Antibody recognition of the Mth938-like domain-containing protein: sequence changes at a modelled interface

The target was the Mth938-like domain-containing protein, of which the sequence studied may be a single domain. The binder was an antibody Fv, a heavy and a light variable domain, with residues numbered sequentially along each chain. Every structure and every outcome below was computed; the effects on binding are plausible, but they are predictions and were never measured.

Target sequence: MIDSYSFGRIVIDGKTYTSDVIIYPDNVNDCWWRKSGHLLQNEDLTDVIQYNPEVLIVGTGDNGLMKVPNDTKQFLESKGIELISEETRKACDIYNKLKGRRKVVAAFHLTC

Starting antibody, heavy and light chains: VH: QVQLQQSDAELVKPGASVKISCKASGYTFTNQPIHWAKQKPEQGLEWIGYIKPANGDTKYNEKFKGKATLTADKSSSTAYMQLNSLTSEDSAVYFCKRGFLAHWGQGTTLTVSS VL: DIQMTQSPASLSVSVGETVTITCRASENIDDLLAWYQQKQGKSPQLLVYAASYLKDGVPSRFSGSGSGTQYSLKINSLQSEDFGSYYCQHSYRYPLTFGGGTRLEIK

Predicted structure:
Amino acid sequence: MIDSYSFGRIVIDGKTYTSDVIIYPDNVNDCWWRKSGHLLQNEDLTDVIQYNPEVLIVGTGDNGLMKVPNDTKQFLESKGIELISEETRKACDIYNKLKGRRKVVAAFHLTC
Amino acid sequence: QVQLQQSDAELVKPGASVKISCKASGYTFTNQPIHWAKQKPEQGLEWIGYIKPANGDTKYNEKFKGKATLTADKSSSTAYMQLNSLTSEDSAVYFCKRGFLAHWGQGTTLTVSS
Amino acid sequence: DIQMTQSPASLSVSVGETVTITCRASENIDDLLAWYQQKQGKSPQLLVYAASYLKDGVPSRFSGSGSGTQYSLKINSLQSEDFGSYYCQHSYRYPLTFGGGTRLEIK
């Protein structure tokens, strides 16, 4: 459950995180790093692909500035992973609605 | 790239059975459930049920239990719906659909006529 | 089963008008509602998921709103390609029932 989100800060199950995260059903990766800070590429999602969720929810930053290029969208689609991409505040809302109803993983950029 | 190709239209007699296919391509078939829906002409949509191809788990709308049987063949990436004891009320277009964000098959028209 | 009451059943409007279609659930569905568009002879296409979020590629003249048991789809500045049928569907619990549909016709 995502308890709150603001610029650069997310609270998940009562624990505070201040760096970008990947949220799995049973744990949080608080060390998520991307090769390019505002571009989500296939190599940034290797662990997500291995986990093989039904839905990947991407939070593109507080102002939605992180881009998900078509190559990444097509790659996820070829794996049968449905992509939801929204600015991070909206992505948090969608995550809370879908968690427990689908096999969902969330990858959130917390800042710009 | 993702495609759900359904079998051709069917014309069948009352009391018969039919098996409609939904062949998936462009993605890992076992990673998304396949849903089925019924649409009669000038009427709304009815949800029939789903199958999870990975393990064969199904869920049915109670209205269609005994009428519809959902199966999947992982080796051919194909989902199937069998409809039994057909009547004129079963004449409809039937759709398969993948996942939450909805990739739909093109529909299969079933006509049950004496 | 959750009953989905959609209104109006049909609507005759002109290009450029704004339309609102409503969907009422017989119980709380916690914003787990989708809107579909279906053009004559075609498969349904997803417009809105989770009550208010547009599927990627859907024009911004479409918007979804509502909560609890009351939901709406709004089409601003209607275009000729928007005519067809519209359906809501909840995904709160099984069976995943649809609304009865709204046929949107050119006046």

The modelled site combined a greasy centre with a charged rim. Target Glu82, Ile84 and Glu86 lay in strands; Lys73, Glu77, Lys90, Asp93, Ile94, Lys97 and Leu98 lay in helices; Asn52, Glu54, Gly80 and Arg101 to Lys103 lay in loops. In the starting antibody, heavy Phe100 and Leu101 covered the centre, and their backbones hydrogen-bonded to Glu82. Heavy Asn31 and Gln32 reached the loops around Asn52, Glu54 and Gly80. The light chain faced the basic helix and the arginines: Asp31 paired with Lys97, Asp56 with Lys73, and Leu32, Tyr49, Tyr53 and Tyr92 supplied further contact. Each design below was compared with the parent, the best design up to that point.

1. The first design combined the swaps heavy H103R and light Y53W. It ranked far worse, and the parent was retained. Heavy His103 had hydrogen-bonded to Glu77, whereas Arg103 held no steady contact. Light Trp53 still covered Lys90 and Ile94 but lost the tyrosine's hydrogen bond to Asp93. Lost polar contacts may have contributed, though the two swaps were not separated.

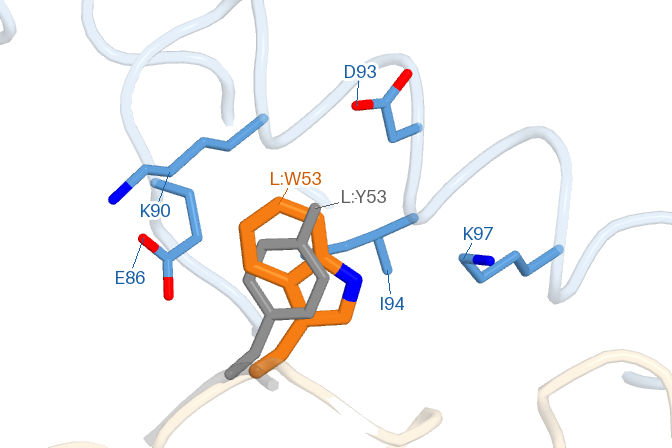
Close-up of light Y53W near target Lys90, Asp93, Ile94 and Lys97, with the old side chain gray, the new one orange and the target's residues blue. Dashes in these pictures mark polar contacts in a single prediction; some don't hold up in repeat predictions, and the text doesn't count them.

2. The second design carried one swap, light S91G in CDR-L3. Its predicted binding was essentially unchanged, and the parent stood. Ser91 had only grazed Arg101 and Arg102, and Gly91 only grazed Arg101. The serine side chain presumably contributed little here.

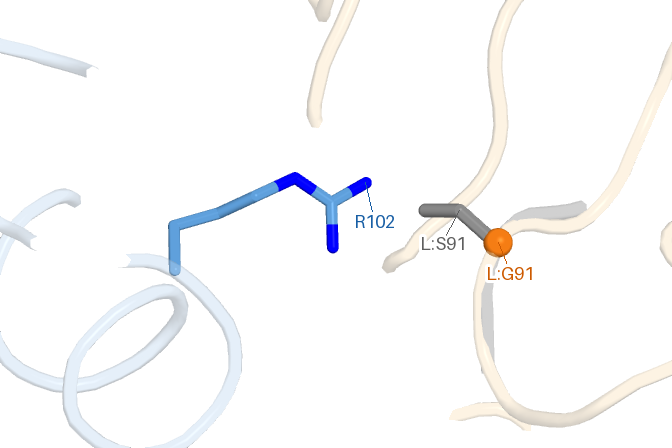
Close-up of light S91G beside target Arg102.

3. Heavy Y27F and light S91D were introduced together. The design ranked better than the parent and replaced it. Light Asp91 formed a salt bridge with Arg102, where serine had made only slight contact. Heavy Phe27 kept its contact with Ser78 but lost that with Gly80, and neighbouring Asn31 lost its hydrogen bond to the backbone of Lys79. The acid's charge suited the arginine and may have outweighed these losses, although neither swap was tested alone.

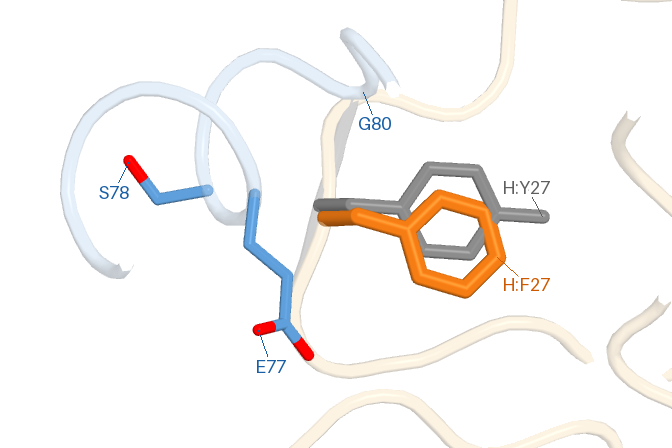
Close-up of heavy Y27F near target Glu77, Ser78 and Gly80.

4. Heavy L101Q was paired with light Y53F. Predicted binding was much weaker, so neither swap was kept. Heavy Gln101 retained its backbone bond to Glu82 and gained a side-chain bond to the backbone of Leu83, but gave up contact with Ile84. Light Phe53 still lay against Lys90 and Ile94 without the hydrogen bond to Asp93. A polar side chain beside Ile84 was probably a poor match, but the share of each swap stayed unresolved.

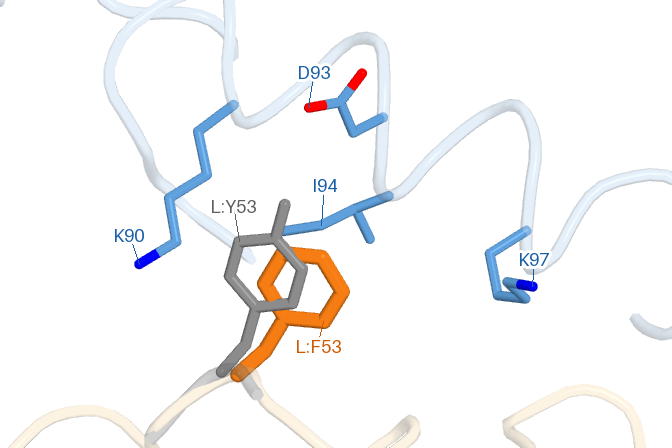
Close-up of light Y53F near target Lys90, Asp93, Ile94 and Lys97.

5. Light D31E and light A50Y formed the next pair. The design was far inferior by the score, and the parent remained. Glu31 preserved the salt bridge with Lys97 but not the closer side-chain contact. Tyr50 reached Ile94 and Leu98, which Ala50 had not, while light Tyr92 lost its contact with the side of Arg101. The much larger residue at position 50 may have disturbed its surroundings; the pair cannot be divided.

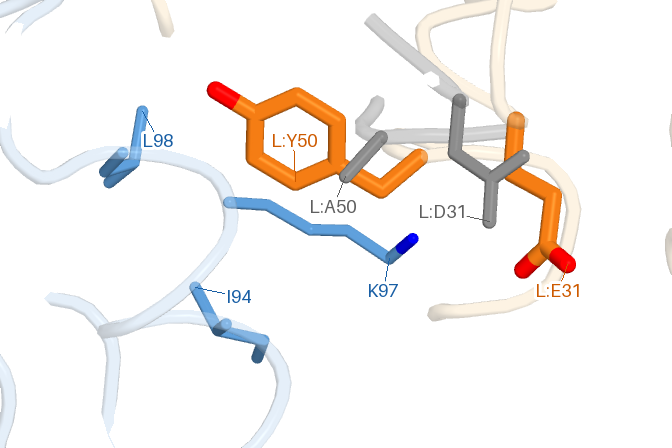
Close-up of light A50Y and light D31E near target Ile94, Lys97 and Leu98.

6. Heavy F100Q was tested alone. It ranked far worse and was not carried forward. Phe100 had covered Ile84, Leu98 and Arg102; Gln100 kept only the backbone hydrogen bond to Glu82. Because the swap stood alone, the predicted loss belonged to it, and it probably reflected a polar side chain replacing an aromatic one at a greasy patch.

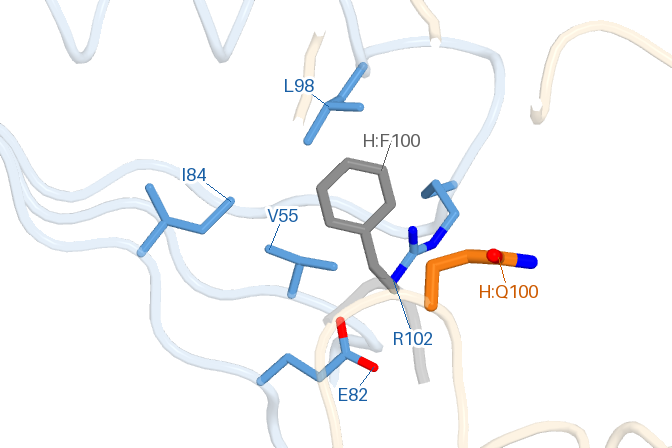
Close-up of heavy F100Q near target Val55, Glu82, Ile84, Leu98 and Arg102.

7. Heavy L101Y and light Y92I were combined. The design ranked worse, and the parent was unchanged. Heavy Tyr101 reproduced the leucine's contacts with Glu82 and Ile84. Light Ile92 held its backbone bond to Arg101 but no longer lay against that residue, even as light Asp91 gained contacts with it. Loss of the aromatic ring beside Arg101 offered one possible reason, not an isolated one.

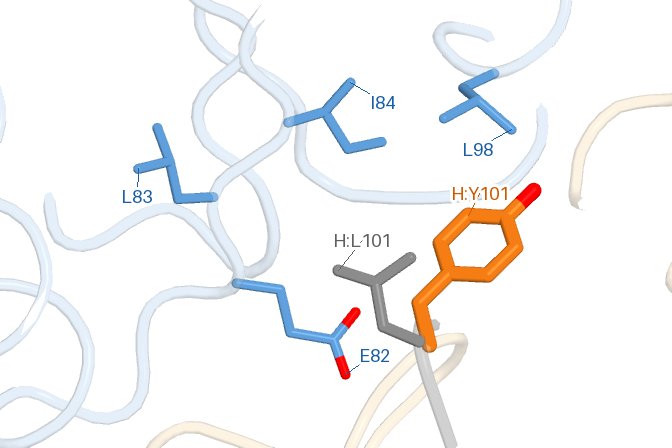
Close-up of heavy L101Y near target Glu82, Leu83, Ile84 and Leu98.

8. Heavy F100Y was the only swap in this design. Its predicted binding was stronger, and it became the parent. Tyr100 kept every listed contact of Phe100: the backbone bond to Glu82 and the packing against Ile84, Leu98 and Arg102. The contacts therefore did not explain the gain, although the swap itself could be credited with it.

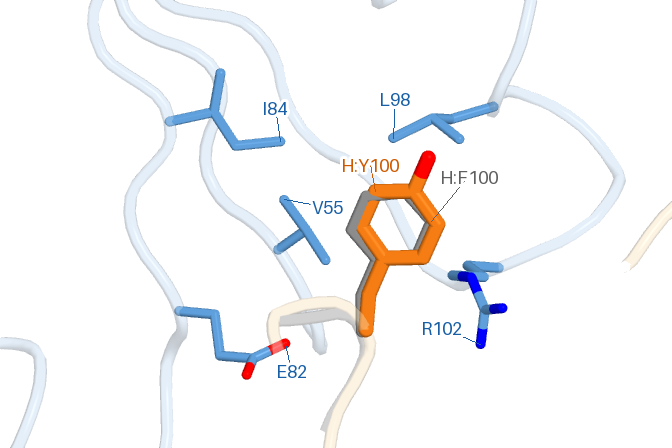
Close-up of heavy F100Y near target Val55, Glu82, Ile84, Leu98 and Arg102.

9. Three swaps came together: heavy F27Y, heavy A54K and light D30E. The design was superior by the score, and all three were carried forward. Tyr27 again lay against Ser78 and Gly80, and heavy Asn31 regained its bond to the backbone of Lys79. Lys54 sat near the like-charged Lys103, an apparent drawback, while light Glu30 lost a faint contact with Lys97. The restored contacts around Tyr27 may have helped, but credit could not be assigned.

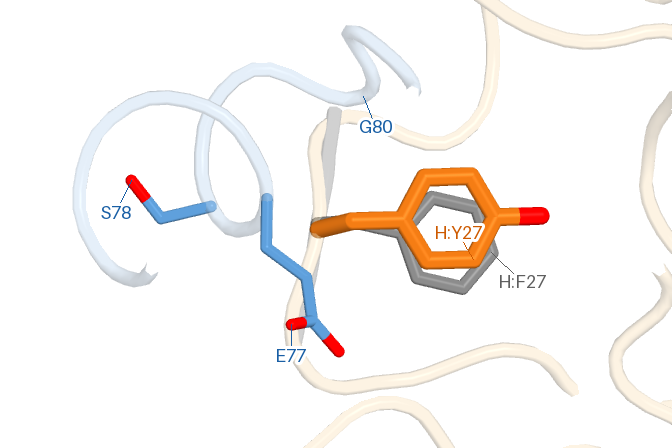
Close-up of heavy F27Y near target Glu77, Ser78 and Gly80.

10. Heavy Y27H and heavy Y100W were made together. The design ranked far worse, leaving the parent in place. His27 kept Ser78 but lost Gly80, and the bond from Asn31 to the backbone of Lys79 disappeared again. Trp100 showed the same listed contacts as Tyr100. The extra bulk of tryptophan may have fitted poorly, but the contacts did not show this.

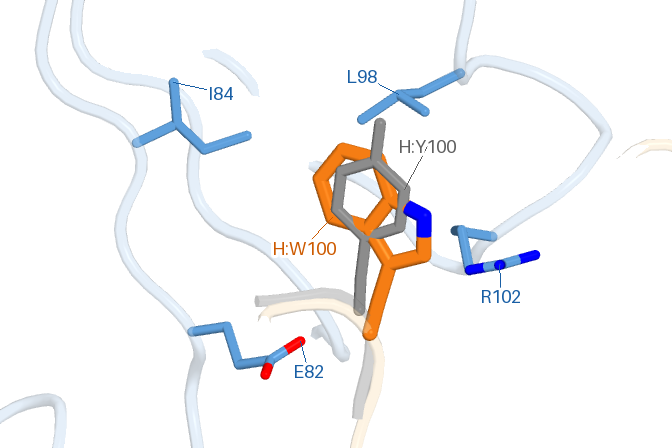
Close-up of heavy Y100W near target Glu82, Ile84, Leu98 and Arg102.

11. Heavy Y100Q, heavy L101I and light Y49D were combined. Predicted binding was far weaker, and the parent stood. The model did not place the altered residues reliably, so no new contacts could be read. In the parent, Tyr100, Leu101 and light Tyr49 had all touched Ile84. Two of the swaps put polar or charged groups in place of aromatic ones, a plausible cause of the loss.

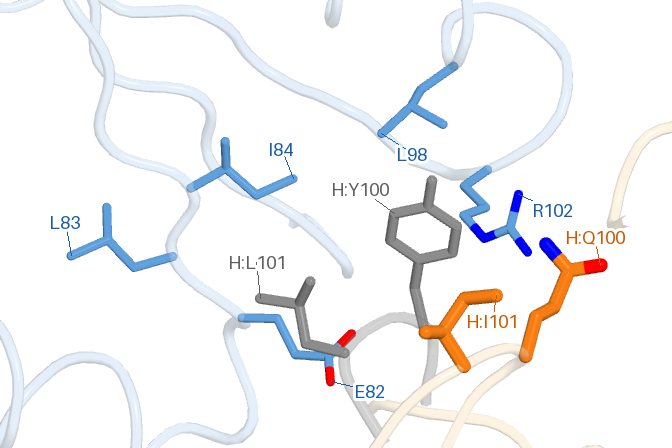
Close-up of heavy Y100Q and heavy L101I, laid onto the earlier design's pose, near target Glu82, Leu83, Ile84, Leu98 and Arg102.

12. Heavy K52R was tested alone. It ranked about level with the parent, which was retained. Lys52 had made no steady contact, whereas Arg52 formed a salt bridge with Glu54. That added pairing brought no predicted benefit, and the contacts did not say why.

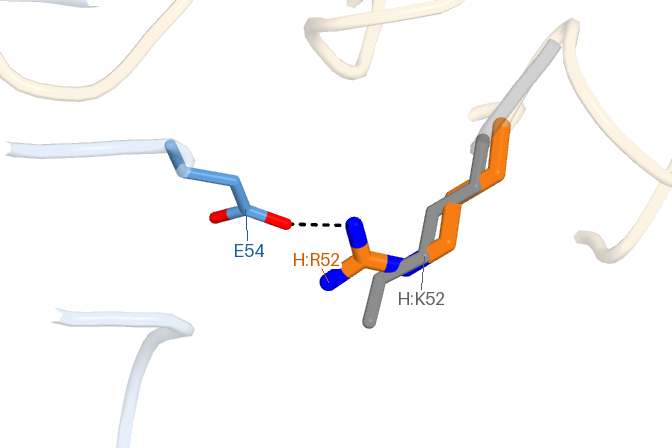
Close-up of heavy K52R near target Glu54.

13. Heavy K52D, heavy K54A and heavy Y100L were introduced together. The design ranked worse and was set aside. Leu100 kept the backbone bond to Glu82 and contact with Leu98 and Arg102, but lost Ile84. Asp52 and Ala54 made no steady contacts, and heavy Gln32 no longer lay against Glu54. Leucine is nonpolar but lacks an aromatic ring, which may have mattered at position 100; the three effects remained entangled.

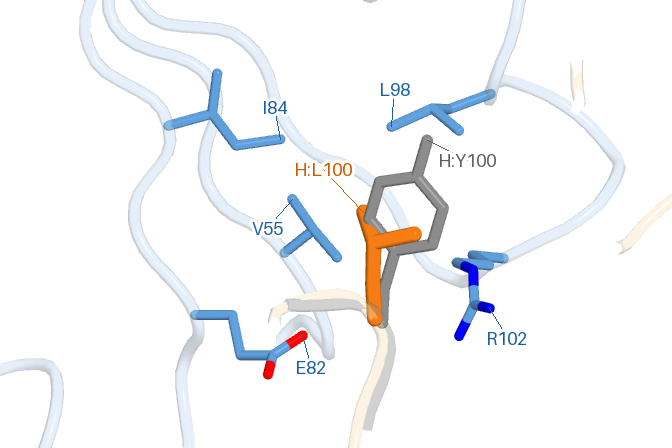
Close-up of heavy Y100L near target Val55, Glu82, Ile84, Leu98 and Arg102.

14. Light L32D was the sole swap. It was far inferior by the score, and the parent was kept. Asp32 formed salt bridges with Arg101 and Arg102, but the leucine's contacts with Lys97 and Arg101 were lost, as was heavy Gln32's contact with the side of Glu82. Losing a nonpolar side chain apparently cost more than the new charge pairs returned.

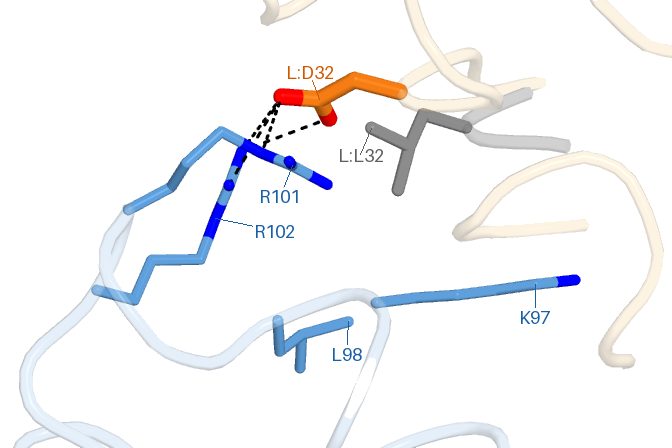
Close-up of light L32D near target Lys97, Leu98, Arg101 and Arg102.

15. Heavy N31G, heavy G99R and heavy Y100W were combined. Predicted binding was much weaker, and none was kept. Gly31 lacked the side chain that had bonded to Asn52 and the backbone of Lys79. Trp100 lost Ile84, and the backbone bonds of residues 100 and 101 to Glu82 vanished. Arg99 lay against the like-charged Arg102, a likely source of repulsion, though only one change among three.

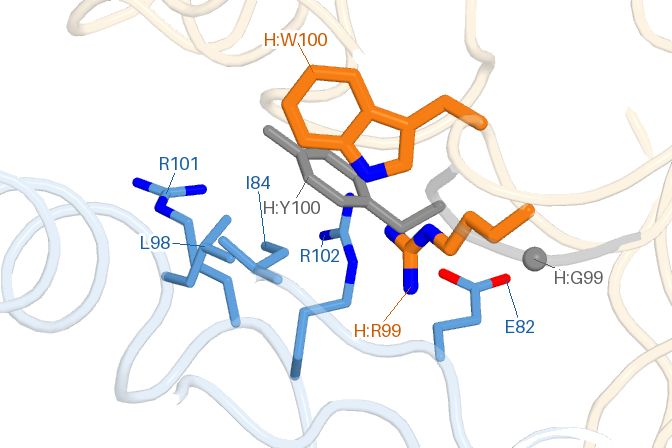
Close-up of heavy Y100W and heavy G99R near target Glu82, Ile84, Leu98, Arg101 and Arg102.

16. Heavy R98S, heavy L101F and light D31G came next. The design ranked far worse, and the parent was unchanged. Arg98 had paired with Glu82 and light Asp31 with Lys97; Ser98 and Gly31 kept neither salt bridge. Phe101 preserved the leucine's listed contacts. The loss of two opposite-charge pairs was a reasonable explanation, without showing which mattered more.

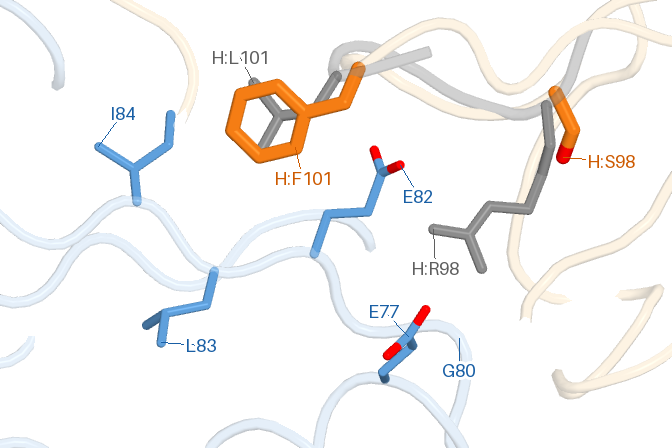
Close-up of heavy L101F and heavy R98S near target Glu77, Gly80, Glu82, Leu83 and Ile84.

17. Heavy Q32K and heavy K54E were made together. Predicted binding was weaker, and the parent stayed. Lys32 matched the glutamine's contacts with Glu54, Gly80 and Glu82. Glu54 of the heavy chain removed the like-charge approach to Lys103 but formed no steady contact, and heavy Asn31 lost its packing against Gly80. These modest changes did not clearly explain the result.

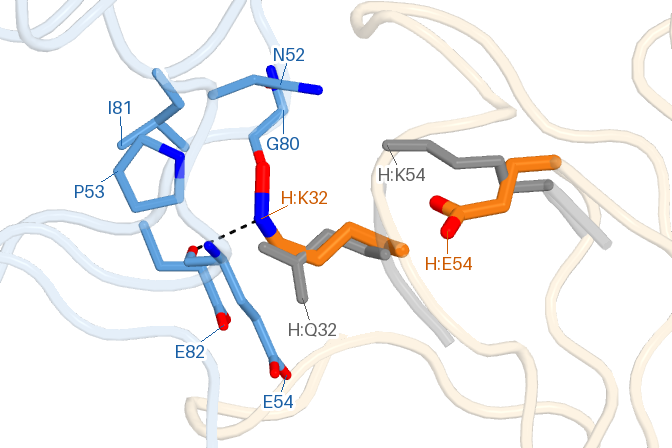
Close-up of heavy Q32K and heavy K54E near target Asn52, Pro53, Glu54, Gly80, Ile81 and Glu82.

18. Heavy T28S, heavy Q32R and heavy G99N were combined. The design ranked far worse, and the parent was retained. Ser28 kept its hydrogen bonds to Ser78 but lost contact with Lys79. Arg32 bonded to Asn52, Pro53 and Gly80 but gave up Glu82, while Asn99 met Glu54. Heavy Asn31 lost its contacts with Asn52 and Gly80. The larger side chains at 32 and 99 may have displaced their neighbours.

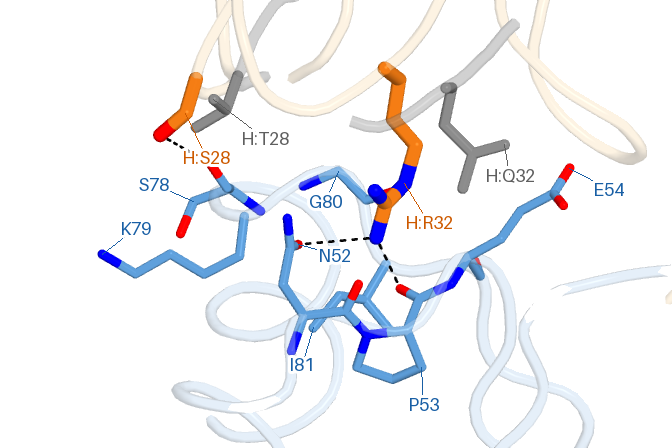
Close-up of heavy Q32R and heavy T28S near target Asn52, Pro53, Glu54, Ser78, Lys79, Gly80 and Ile81.

The best design was therefore the parent established by the ninth design. It differed from the start by heavy A54K and F100Y and light D30E and S91D, and was predicted to bind far more strongly.

Final antibody, heavy and light chains: VH: QVQLQQSDAELVKPGASVKISCKASGYTFTNQPIHWAKQKPEQGLEWIGYIKPKNGDTKYNEKFKGKATLTADKSSSTAYMQLNSLTSEDSAVYFCKRGYLAHWGQGTTLTVSS VL: DIQMTQSPASLSVSVGETVTITCRASENIEDLLAWYQQKQGKSPQLLVYAASYLKDGVPSRFSGSGSGTQYSLKINSLQSEDFGSYYCQHDYRYPLTFGGGTRLEIK

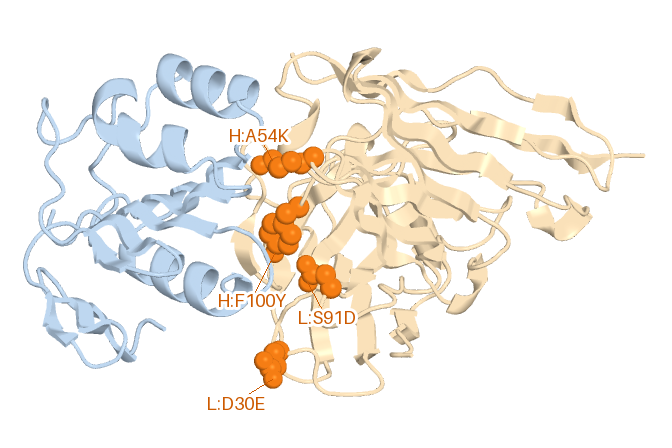
The whole final complex, with the target pale blue, the binder pale orange and the side chains that differ from the start as orange spheres.

Taken together, the predictions favoured a binder with a greasy, aromatic centre and matched charges around it. Heavy position 100, facing Ile84 and Leu98, gave the clearest lesson: tyrosine surpassed phenylalanine, and glutamine failed on its own. Leucine and tryptophan there appeared only in losing combinations. Beside it, heavy Leu101 was never improved upon, but its replacements were always tested in company. Light position 32 favoured leucine over aspartate, even though the acid found arginine partners.

At the rim, acids suited the target's basic residues. Light Asp31 faced Lys97, and light Asp91, which arrived in a favourable pair, faced Arg102. Heavy Arg98 answered Glu82. Light Tyr53 combined ring contact with a hydrogen bond to Asp93, and both replacements that lost this bond belonged to weaker designs. Heavy Asn31 and Gln32 served the polar loops; changes there also accompanied losses, without being isolated. Heavy position 27 tolerated tyrosine or phenylalanine in improving designs, while lysine and arginine were equivalent at heavy position 52. Lysine at heavy position 54 entered with an improving trio despite nearby Lys103, so its own value remained uncertain.

The predictions advised against polar replacements at the centre, and against trading light Leu32 for charge. More tentatively, they cautioned against added positive charge beside Arg102 and against bulky changes in the closely fitted loops. A new salt bridge alone was no assurance of stronger predicted binding.